# Changes to a nanobody against a HicB-like antitoxin

The starting design was a 114-residue nanobody (VHH) directed at a HicB-like antitoxin domain-containing protein from Candidatus Taylorbacteria.

Target sequence: MGKYTYVAKIEEAEEGGYIAYFPSLPGCHTQGETLEEVLAMAKEVLELYLSVLKDDGETIPKEKKSLIRMGRKMNIPLSVSVA

Starting nanobody: DVQLQESGGGLVQAGGSLRLSCAASGSKLPIGIMGWWRQAPGKEREFVARIIEDEDIRLADSVKGRFTISIDSAENTLALQMNRLKPEDTAVYYCFALVGKKYWGQGTQVTVSS

Predicted complex (target, then binder):
């Protein structure tokens, strides 16, 4: 059992909730109602996706180091009110 | 949840052809992977063919040149065209989809007689 690391991208869905997908793994995506949920579901679908690639005999792609480096950075909007 | 409905199986003589269909419904997201796995009596389920995002096709070596996989993405309908069938292709064929979770159809029997 090998360790695999991939960058997930999280976006807010138009109708609410979140969608997660993996730029390096086409078709690997999921959704959740909260950020916590979609992160959990993203981990789960990643494992399932890789199991399919192993079962069909595909070489499992390696994530690019540059993408992993960018994935360690976040831009988080914070809003406050000041009376 | 996703529902998968297979059709098109049956009995055919060696050298013949069959076309399997699988209609998918109930997915809120585009289905990322669709494909076919098969299981012969006494054997484990084995990979036959899959398509990723309606573009990236992979076939098992044993069926290359004989089987073709395609999808109508507007209807989420997967097809497997099976030509020059051999007795070794006899199996229950299962439609497969991955979208958040793994989904399997109930299977359709393909029997190839010599």
């Amino acid at each position: 059992m090998g360790k695999y690391t991939y960058v997930a991208k999280i976006e807010e869905a138009e109708e609410g909730g979140y969608i997660a997908y993996f730029p390096s793994l086409p078709g690997c995506h999921t959704q959740g109602e909260t950020l916590e949920e979609v992160l959990a579901m993203a981990k789960e679908v990643l494992e399932l996706y890789l199991s399919v690639l192993k079962d069909d005999g595909e070489t499992i792609p390696k994530e690019k180091k540059s993408l992993i480096r960018m994935g360690r950075k976040m831009n988080i909007p914070l809003s406050v009110s000041v009376a | 949840d996703v529902q998968l409905q297979e059709s098109g199986g049956g009995l055919v003589q060696a050298g013949g052809s069959l076309r399997l269909s699988c209609a998918a419904s109930g997915s809120k997201l585009p289905i990322g992977i669709m494909g076919w796995w098969r299981q012969a009596p006494g054997k484990e389920r084995e990979f036959v063919a899959r398509i990723i995002e309606d573009e990236d096709i992979r076939l098992a070596d044993s069926v290359k040149g004989r089987f073709t996989i395609s999808i109508d993405s507007a209807e989420n309908t997967l097809a497997l065209q099976m030509n020059r069938l051999k007795p070794e292709d006899t199996a229950v064929y299962y439609c497969f989809a991955l979208v958040g979770k793994k989904y399997w159809g109930q299977g359709t029997q393909v029997t190839v007689s010599s």

All structures and binding outcomes were computed, and none was measured in the lab. Residues are numbered sequentially along each chain, not by an antibody scheme.

The nanobody sat across a target helix and its neighboring loops. Its Ile33, Phe96 and Leu98 covered the helix at Leu48, Tyr49 and Val52, while its framework residues Trp37 and Phe47 reached Asp55 and Asp56 at the helix's end. From CDR2, Arg50 and Arg58 met the target's acidic Asp56 and Glu58, and CDR1 lay along the target strand around His29. Each mutant was built on the best design so far, called the reference, and compared with it.

## G32S

Gly32 in the binder's CDR1 only grazed the target's Gly27 and His29. Basically, G32S pushed predicted binding downward. The mutant could not be placed reliably on the target. Glycine may have allowed a close approach or a backbone shape that serine did not.

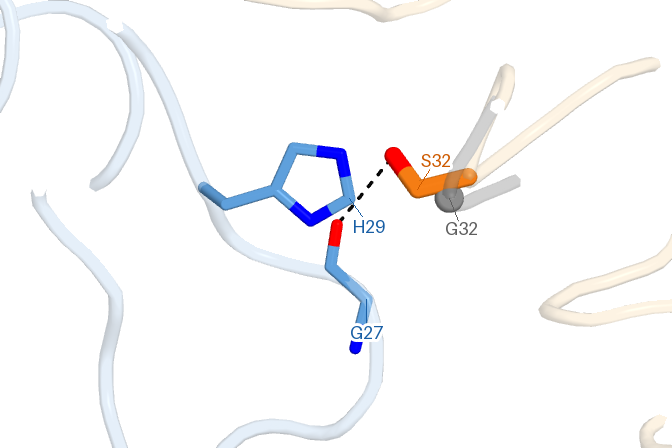
G32S beside target Gly27 and His29, with the old side chain gray, the new one orange and target residues blue. Each close-up shows one of several predicted models, with close polar atoms joined by dashes; the discussion ignores those that don't recur across predictions.

## R50K

The binder's Arg50 formed salt bridges with the target's Asp56 and Glu58. With lysine in its place, the modelled outcome was a decline, and no dependable pose emerged. Charge alone seemed insufficient, perhaps because arginine's broad guanidinium group can span two carboxylates more easily than lysine's single amine.

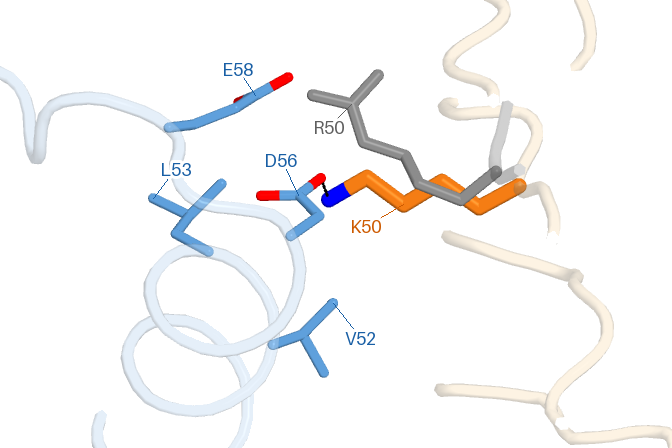
R50K with target Val52, Leu53, Asp56 and Glu58.

## R50F

Next, an aromatic ring replaced the same arginine between the target's two acids. Looking at R50F, the predicted verdict was strongly unfavorable. The binding mode became uncertain, probably because phenylalanine offered the carboxylates neither charge nor hydrogen bonds.

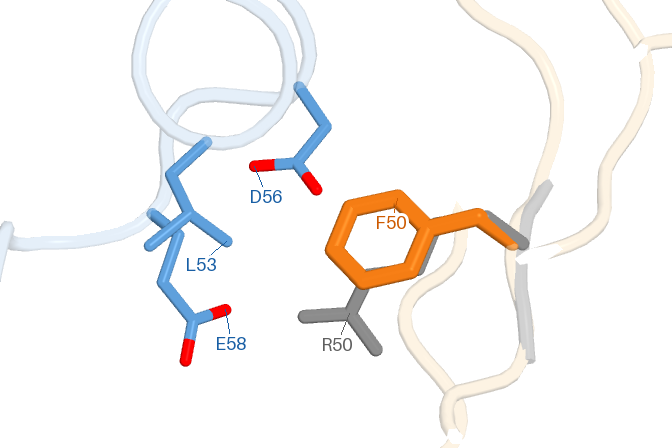
R50F laid onto the reference pose, with target Leu53, Asp56 and Glu58.

## P30D

Pro30 in CDR1 made a backbone hydrogen bond to the target's His29. When it came to P30D, predicted binding got better, and this mutant became the reference.

Asp30 itself held no lasting contact. Elsewhere, the binder's Ile31 settled against target His29 and its Phe47 against target Asp55, while its Ile52 drew away from target Pro26. Removing the rigid proline may have let the loop seat differently.

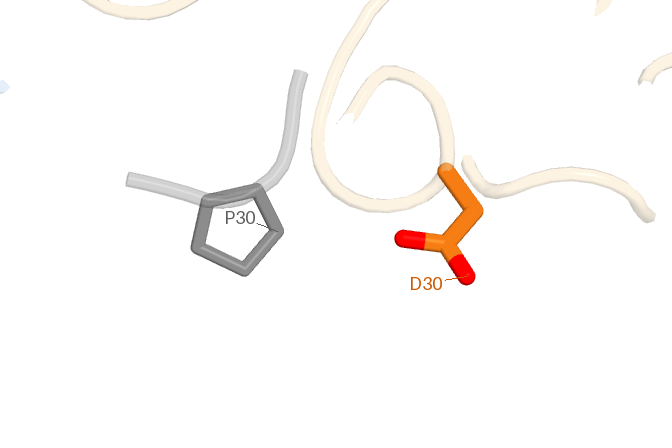
P30D with the old binder laid onto the new pose and no target residue near enough to draw.

## G100V

Gly100 in CDR3 used its backbone to hydrogen-bond with the target's His29 backbone and with Thr30. G100V pushed computed binding sharply downward and left no trustworthy pose. Backbone pairing requires a close approach, which a branched side chain could have obstructed.

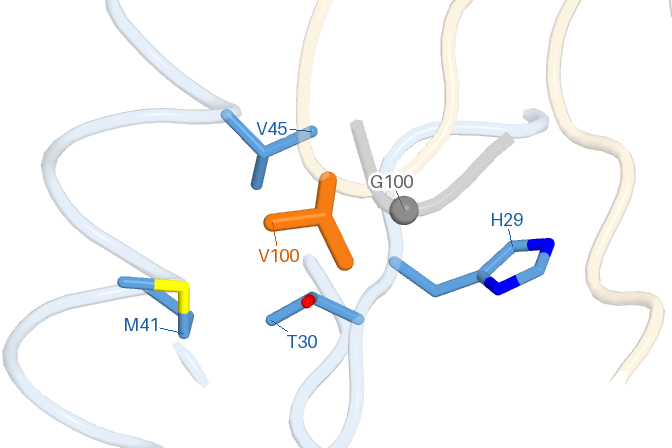
G100V with target His29, Thr30, Met41 and Val45.

## L98I

Leu98 in CDR3 rested on the target helix at Val45, Leu48 and Tyr49. It was changed to its isomer, isoleucine, and the predicted outcome was a steep decline. The complex was no longer modelled with confidence. Both side chains are hydrophobic, so shape was the likely issue: isoleucine branches nearer the backbone.

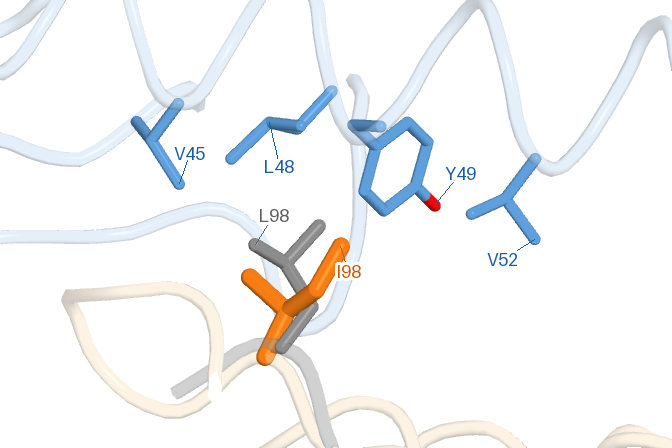
L98I with target Val45, Leu48, Tyr49 and Val52.

## R50S

In this reference, the binder's Arg50 lay against target Asp56 and still bridged it and Glu58. For R50S, the computed verdict was very unfavorable, with no settled pose. Serine is polar, but was presumably too short to reach the acids and had no charge to offer them.

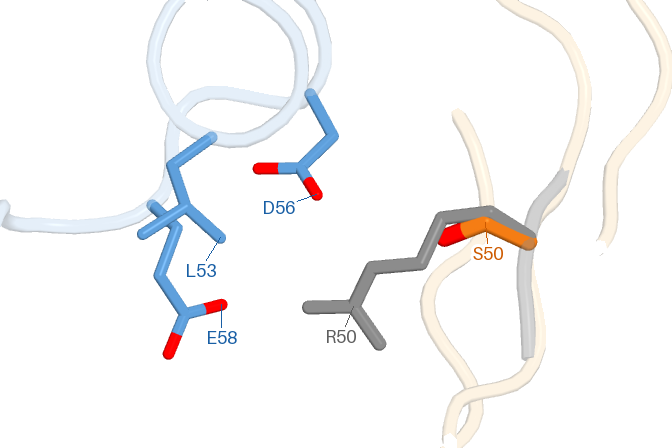
R50S laid onto the reference pose, with target Leu53, Asp56 and Glu58.

## I33A

Ile33 in CDR1 leaned on the target's Tyr49 and Val52. With I33A, predicted binding got much worse. No reliable placement was found, and trimming the side chain to a methyl group probably left a gap in the hydrophobic center of the interface.

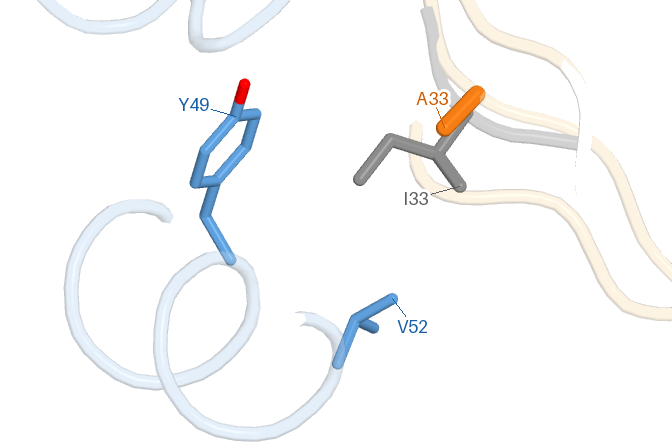
I33A laid onto the reference pose, with target Tyr49 and Val52.

## G100S

Serine was tried at the binder's Gly100, whose backbone bonded to target His29 and Thr30. G100S drove modelled binding far downward, again without a convincing pose. Even a small side chain was costly, suggesting either very little room or a backbone conformation that favors glycine.

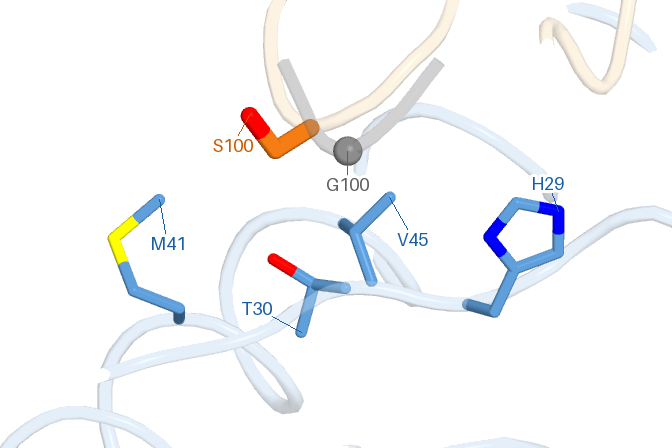
G100S with target His29, Thr30, Met41 and Val45.

## K102Q

Lys102 in CDR3 rested against the target's Leu48. It was changed to glutamine, and the predicted outcome was a large improvement. This mutant, which also carried P30D, became the reference.

Gln102 touched the same leucine, so the contacts did not explain the gain. One possibility is that a neutral amide was easier to accommodate than a charge beside a hydrophobic residue.

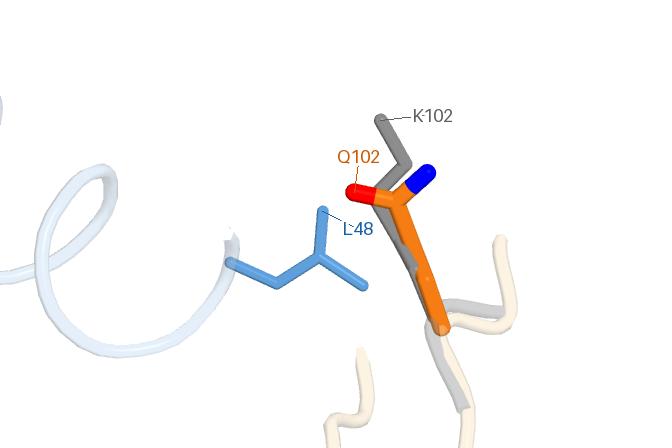
K102Q with target Leu48.

## E53G

Glu53 in CDR2 lay on the target's Pro26 and Gly27 and hydrogen-bonded to the Gly27 backbone. Looking at E53G, the predicted verdict was unfavorable. Gly53 kept no stable contact, so the binder had likely lost a useful hold on this loop.

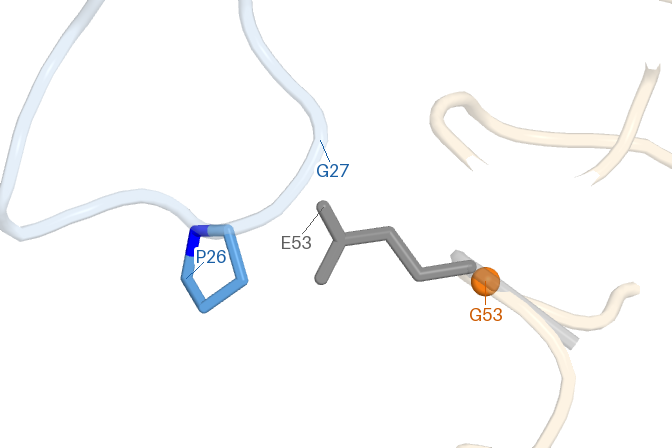
E53G with target Pro26 and Gly27.

## R58K

The binder's Arg58 lay against the target's Asp56 and Glu58, formed salt bridges with both, and hydrogen-bonded to the backbone at Asp56 and Gly57. With R58K, predicted binding stayed about where it was, and the reference was kept.

Lys58 retained the Glu58 salt bridge, along with the packing and backbone bond at target Asp56. The binder's own Asp56 also no longer sat near the like-charged target Glu58, which may have offset the lost contacts.

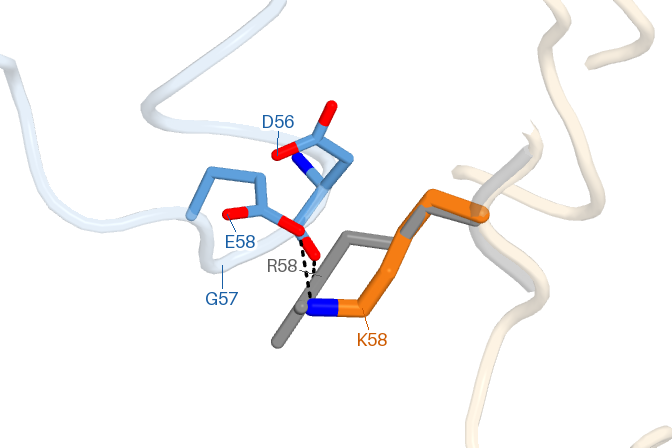
R58K with target Asp56, Gly57 and Glu58.

## L98Q

Glutamine replaced the binder's Leu98 against target Val45, Leu48 and Tyr49. Basically, L98Q sent computed binding far downward, and the pose became unreliable. A polar amide probably suited this greasy patch poorly. Together with L98I, this suggested that both shape and hydrophobicity mattered.

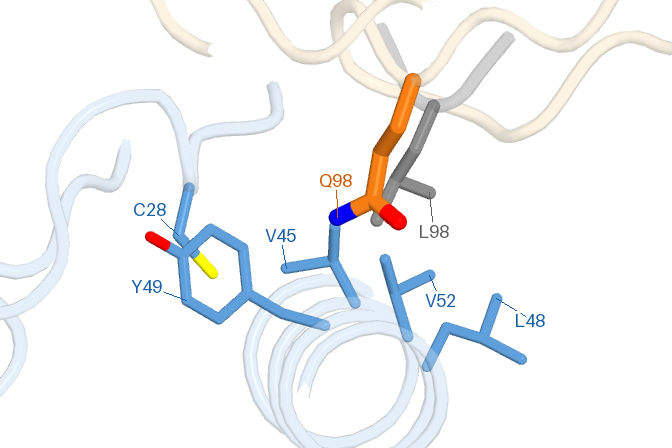
L98Q with target Cys28, Val45, Leu48, Tyr49 and Val52.

## R58F

The binder's Arg58, bonded to the target from Asp56 to Glu58, was changed to phenylalanine. The predicted outcome was a large decline.

Phe58 touched target Asp56 but made no salt bridges or hydrogen bonds. The binder also lost Trp37's hydrogen bond to target Asp55 and Arg50's packing on target Asp56. Since lysine had been tolerated, a positive hydrogen-bond donor seemed to be the requirement.

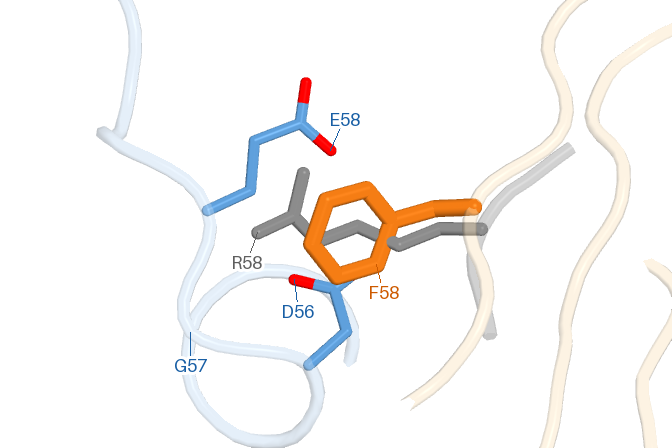
R58F with target Asp56, Gly57 and Glu58.

## D54G

Asp54 in CDR2 had no persistent contact with the target. For D54G, the modelled verdict was favorable, and the change joined P30D and K102Q in the reference.

Gly54 made no lasting contact either, leaving the gain unexplained by contacts. Glycine may have eased the CDR2 turn, or it may have helped to remove a negative charge from a loop facing an acidic region.

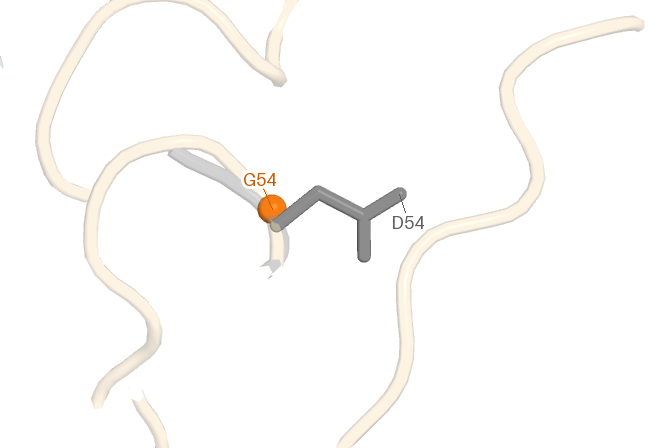
D54G, with no target residue near enough to draw.

## R50Y

Tyrosine was tried at the binder's Arg50, still paired with target Asp56 and Glu58. When it came to R50Y, predicted binding got much worse.

Tyr50 touched target Val52 and Asp56 and hydrogen-bonded to the latter, and the binder's Ile52 regained contact with target Pro26. These additions apparently could not replace two salt bridges. Every uncharged replacement here had fared worse than lysine did against its own reference.

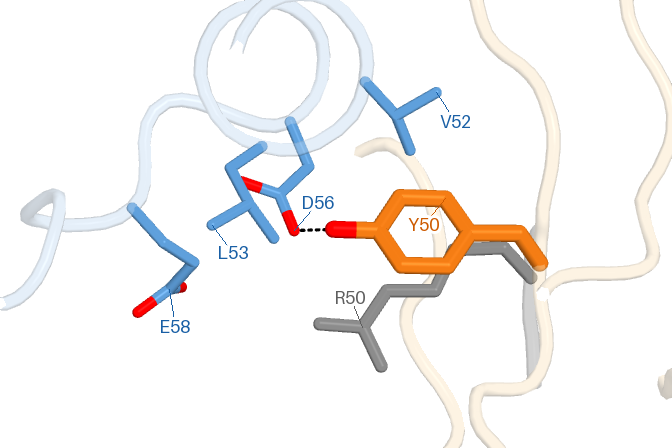
R50Y with target Val52, Leu53, Asp56 and Glu58.

## I33M

Methionine replaced the binder's Ile33 on target Tyr49 and Val52. I33M pushed predicted binding steeply downward.

Met33 reached the same two residues, though the binder's Arg50 stopped packing on target Asp56. The contacts hardly accounted for so large a drop. Isoleucine's compact, branched shape may have filled the site better than either flexible methionine or small alanine.

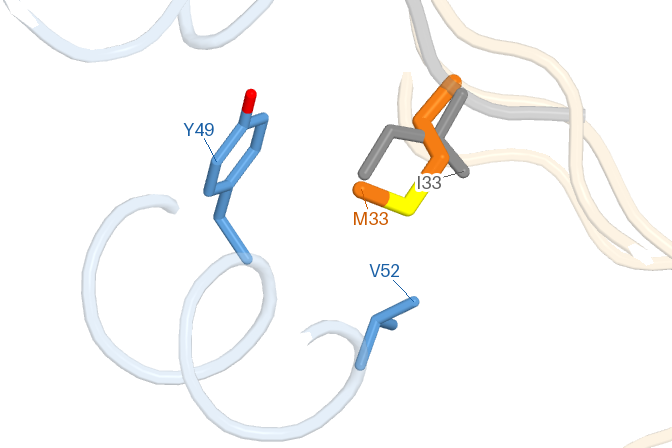
I33M with target Tyr49 and Val52.

## I52R

Ile52 in CDR2 only brushed the target's Pro26, Tyr49 and Leu53. It was changed to arginine, and the computed outcome was essentially no change, so the reference stood.

Arg52 packed against and hydrogen-bonded to target Tyr49 and formed a salt bridge with target Glu58. Meanwhile, the binder's Arg58 lost its bridge to that glutamate, its Glu53 lost the bond to target Gly27, and its Arg50 lost packing on target Asp56. The gains and losses seemed to cancel.

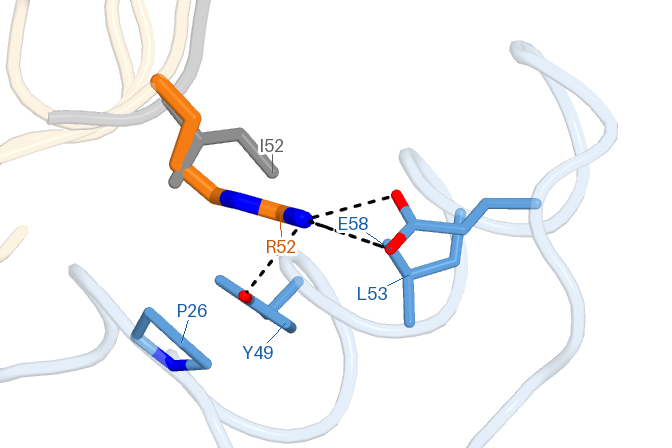
I52R with target Pro26, Tyr49, Leu53 and Glu58.

## G100R

Arginine was placed at the binder's Gly100, opposite target His29 and Thr30. Looking at G100R, the predicted verdict was strongly unfavorable.

Arg100 kept the backbone bond to Thr30 and lay against target Thr30 and Gln31, and the binder's Arg58 gained a salt bridge with target Asp56. The backbone pairing with His29, however, was gone. As with valine and serine, adding a side chain probably disturbed the close fit to the strand.

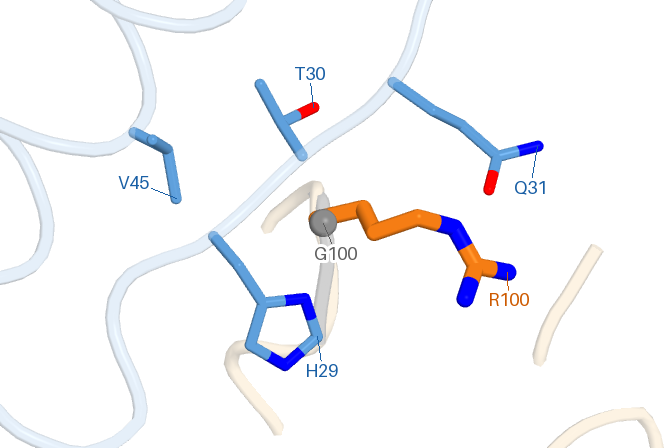
G100R with target His29, Thr30, Gln31 and Val45.

## The final design

The best design carried P30D, D54G and K102Q. Its interface was modelled confidently, and its predicted binding was far better than that of the starting nanobody.

Final sequence: DVQLQESGGGLVQAGGSLRLSCAASGSKLDIGIMGWWRQAPGKEREFVARIIEGEDIRLADSVKGRFTISIDSAENTLALQMNRLKPEDTAVYYCFALVGKQYWGQGTQVTVSS

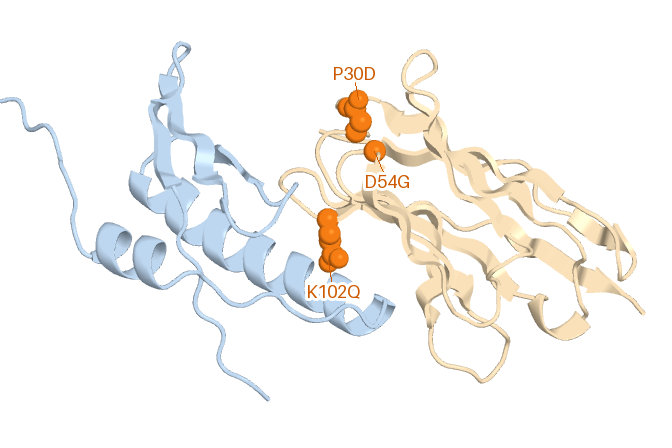
The final complex, with the target pale blue, the binder pale orange and side chains that differ from the start as orange spheres.

## What the target wants from a binder

On the target helix spanning Val45 to Val52, the predictions favored closely fitted hydrophobic side chains: the binder's Ile33 and Leu98, with neutral Gln102 at the edge. The binder's Trp37, Phe47 and Phe96 also contacted this helix but were never varied.

At the target's Asp56 and Glu58, they favored positive charge, specifically arginine at binder position 50 and either arginine or lysine at 58. Along the target's stretch from Pro26 to Thr30, they favored glycine at binder positions 32 and 100, and Glu53 for its hydrogen bond to the Gly27 backbone.

The changes to avoid, by these predictions, were adding side chains at those two glycines, removing charge at binder positions 50 or 58, and reshaping Ile33 or Leu98, even conservatively. Extra contacts did not guarantee better predicted binding. The gains came at the margins, from Asp30, Gly54 and Gln102, with the central contacts left in place.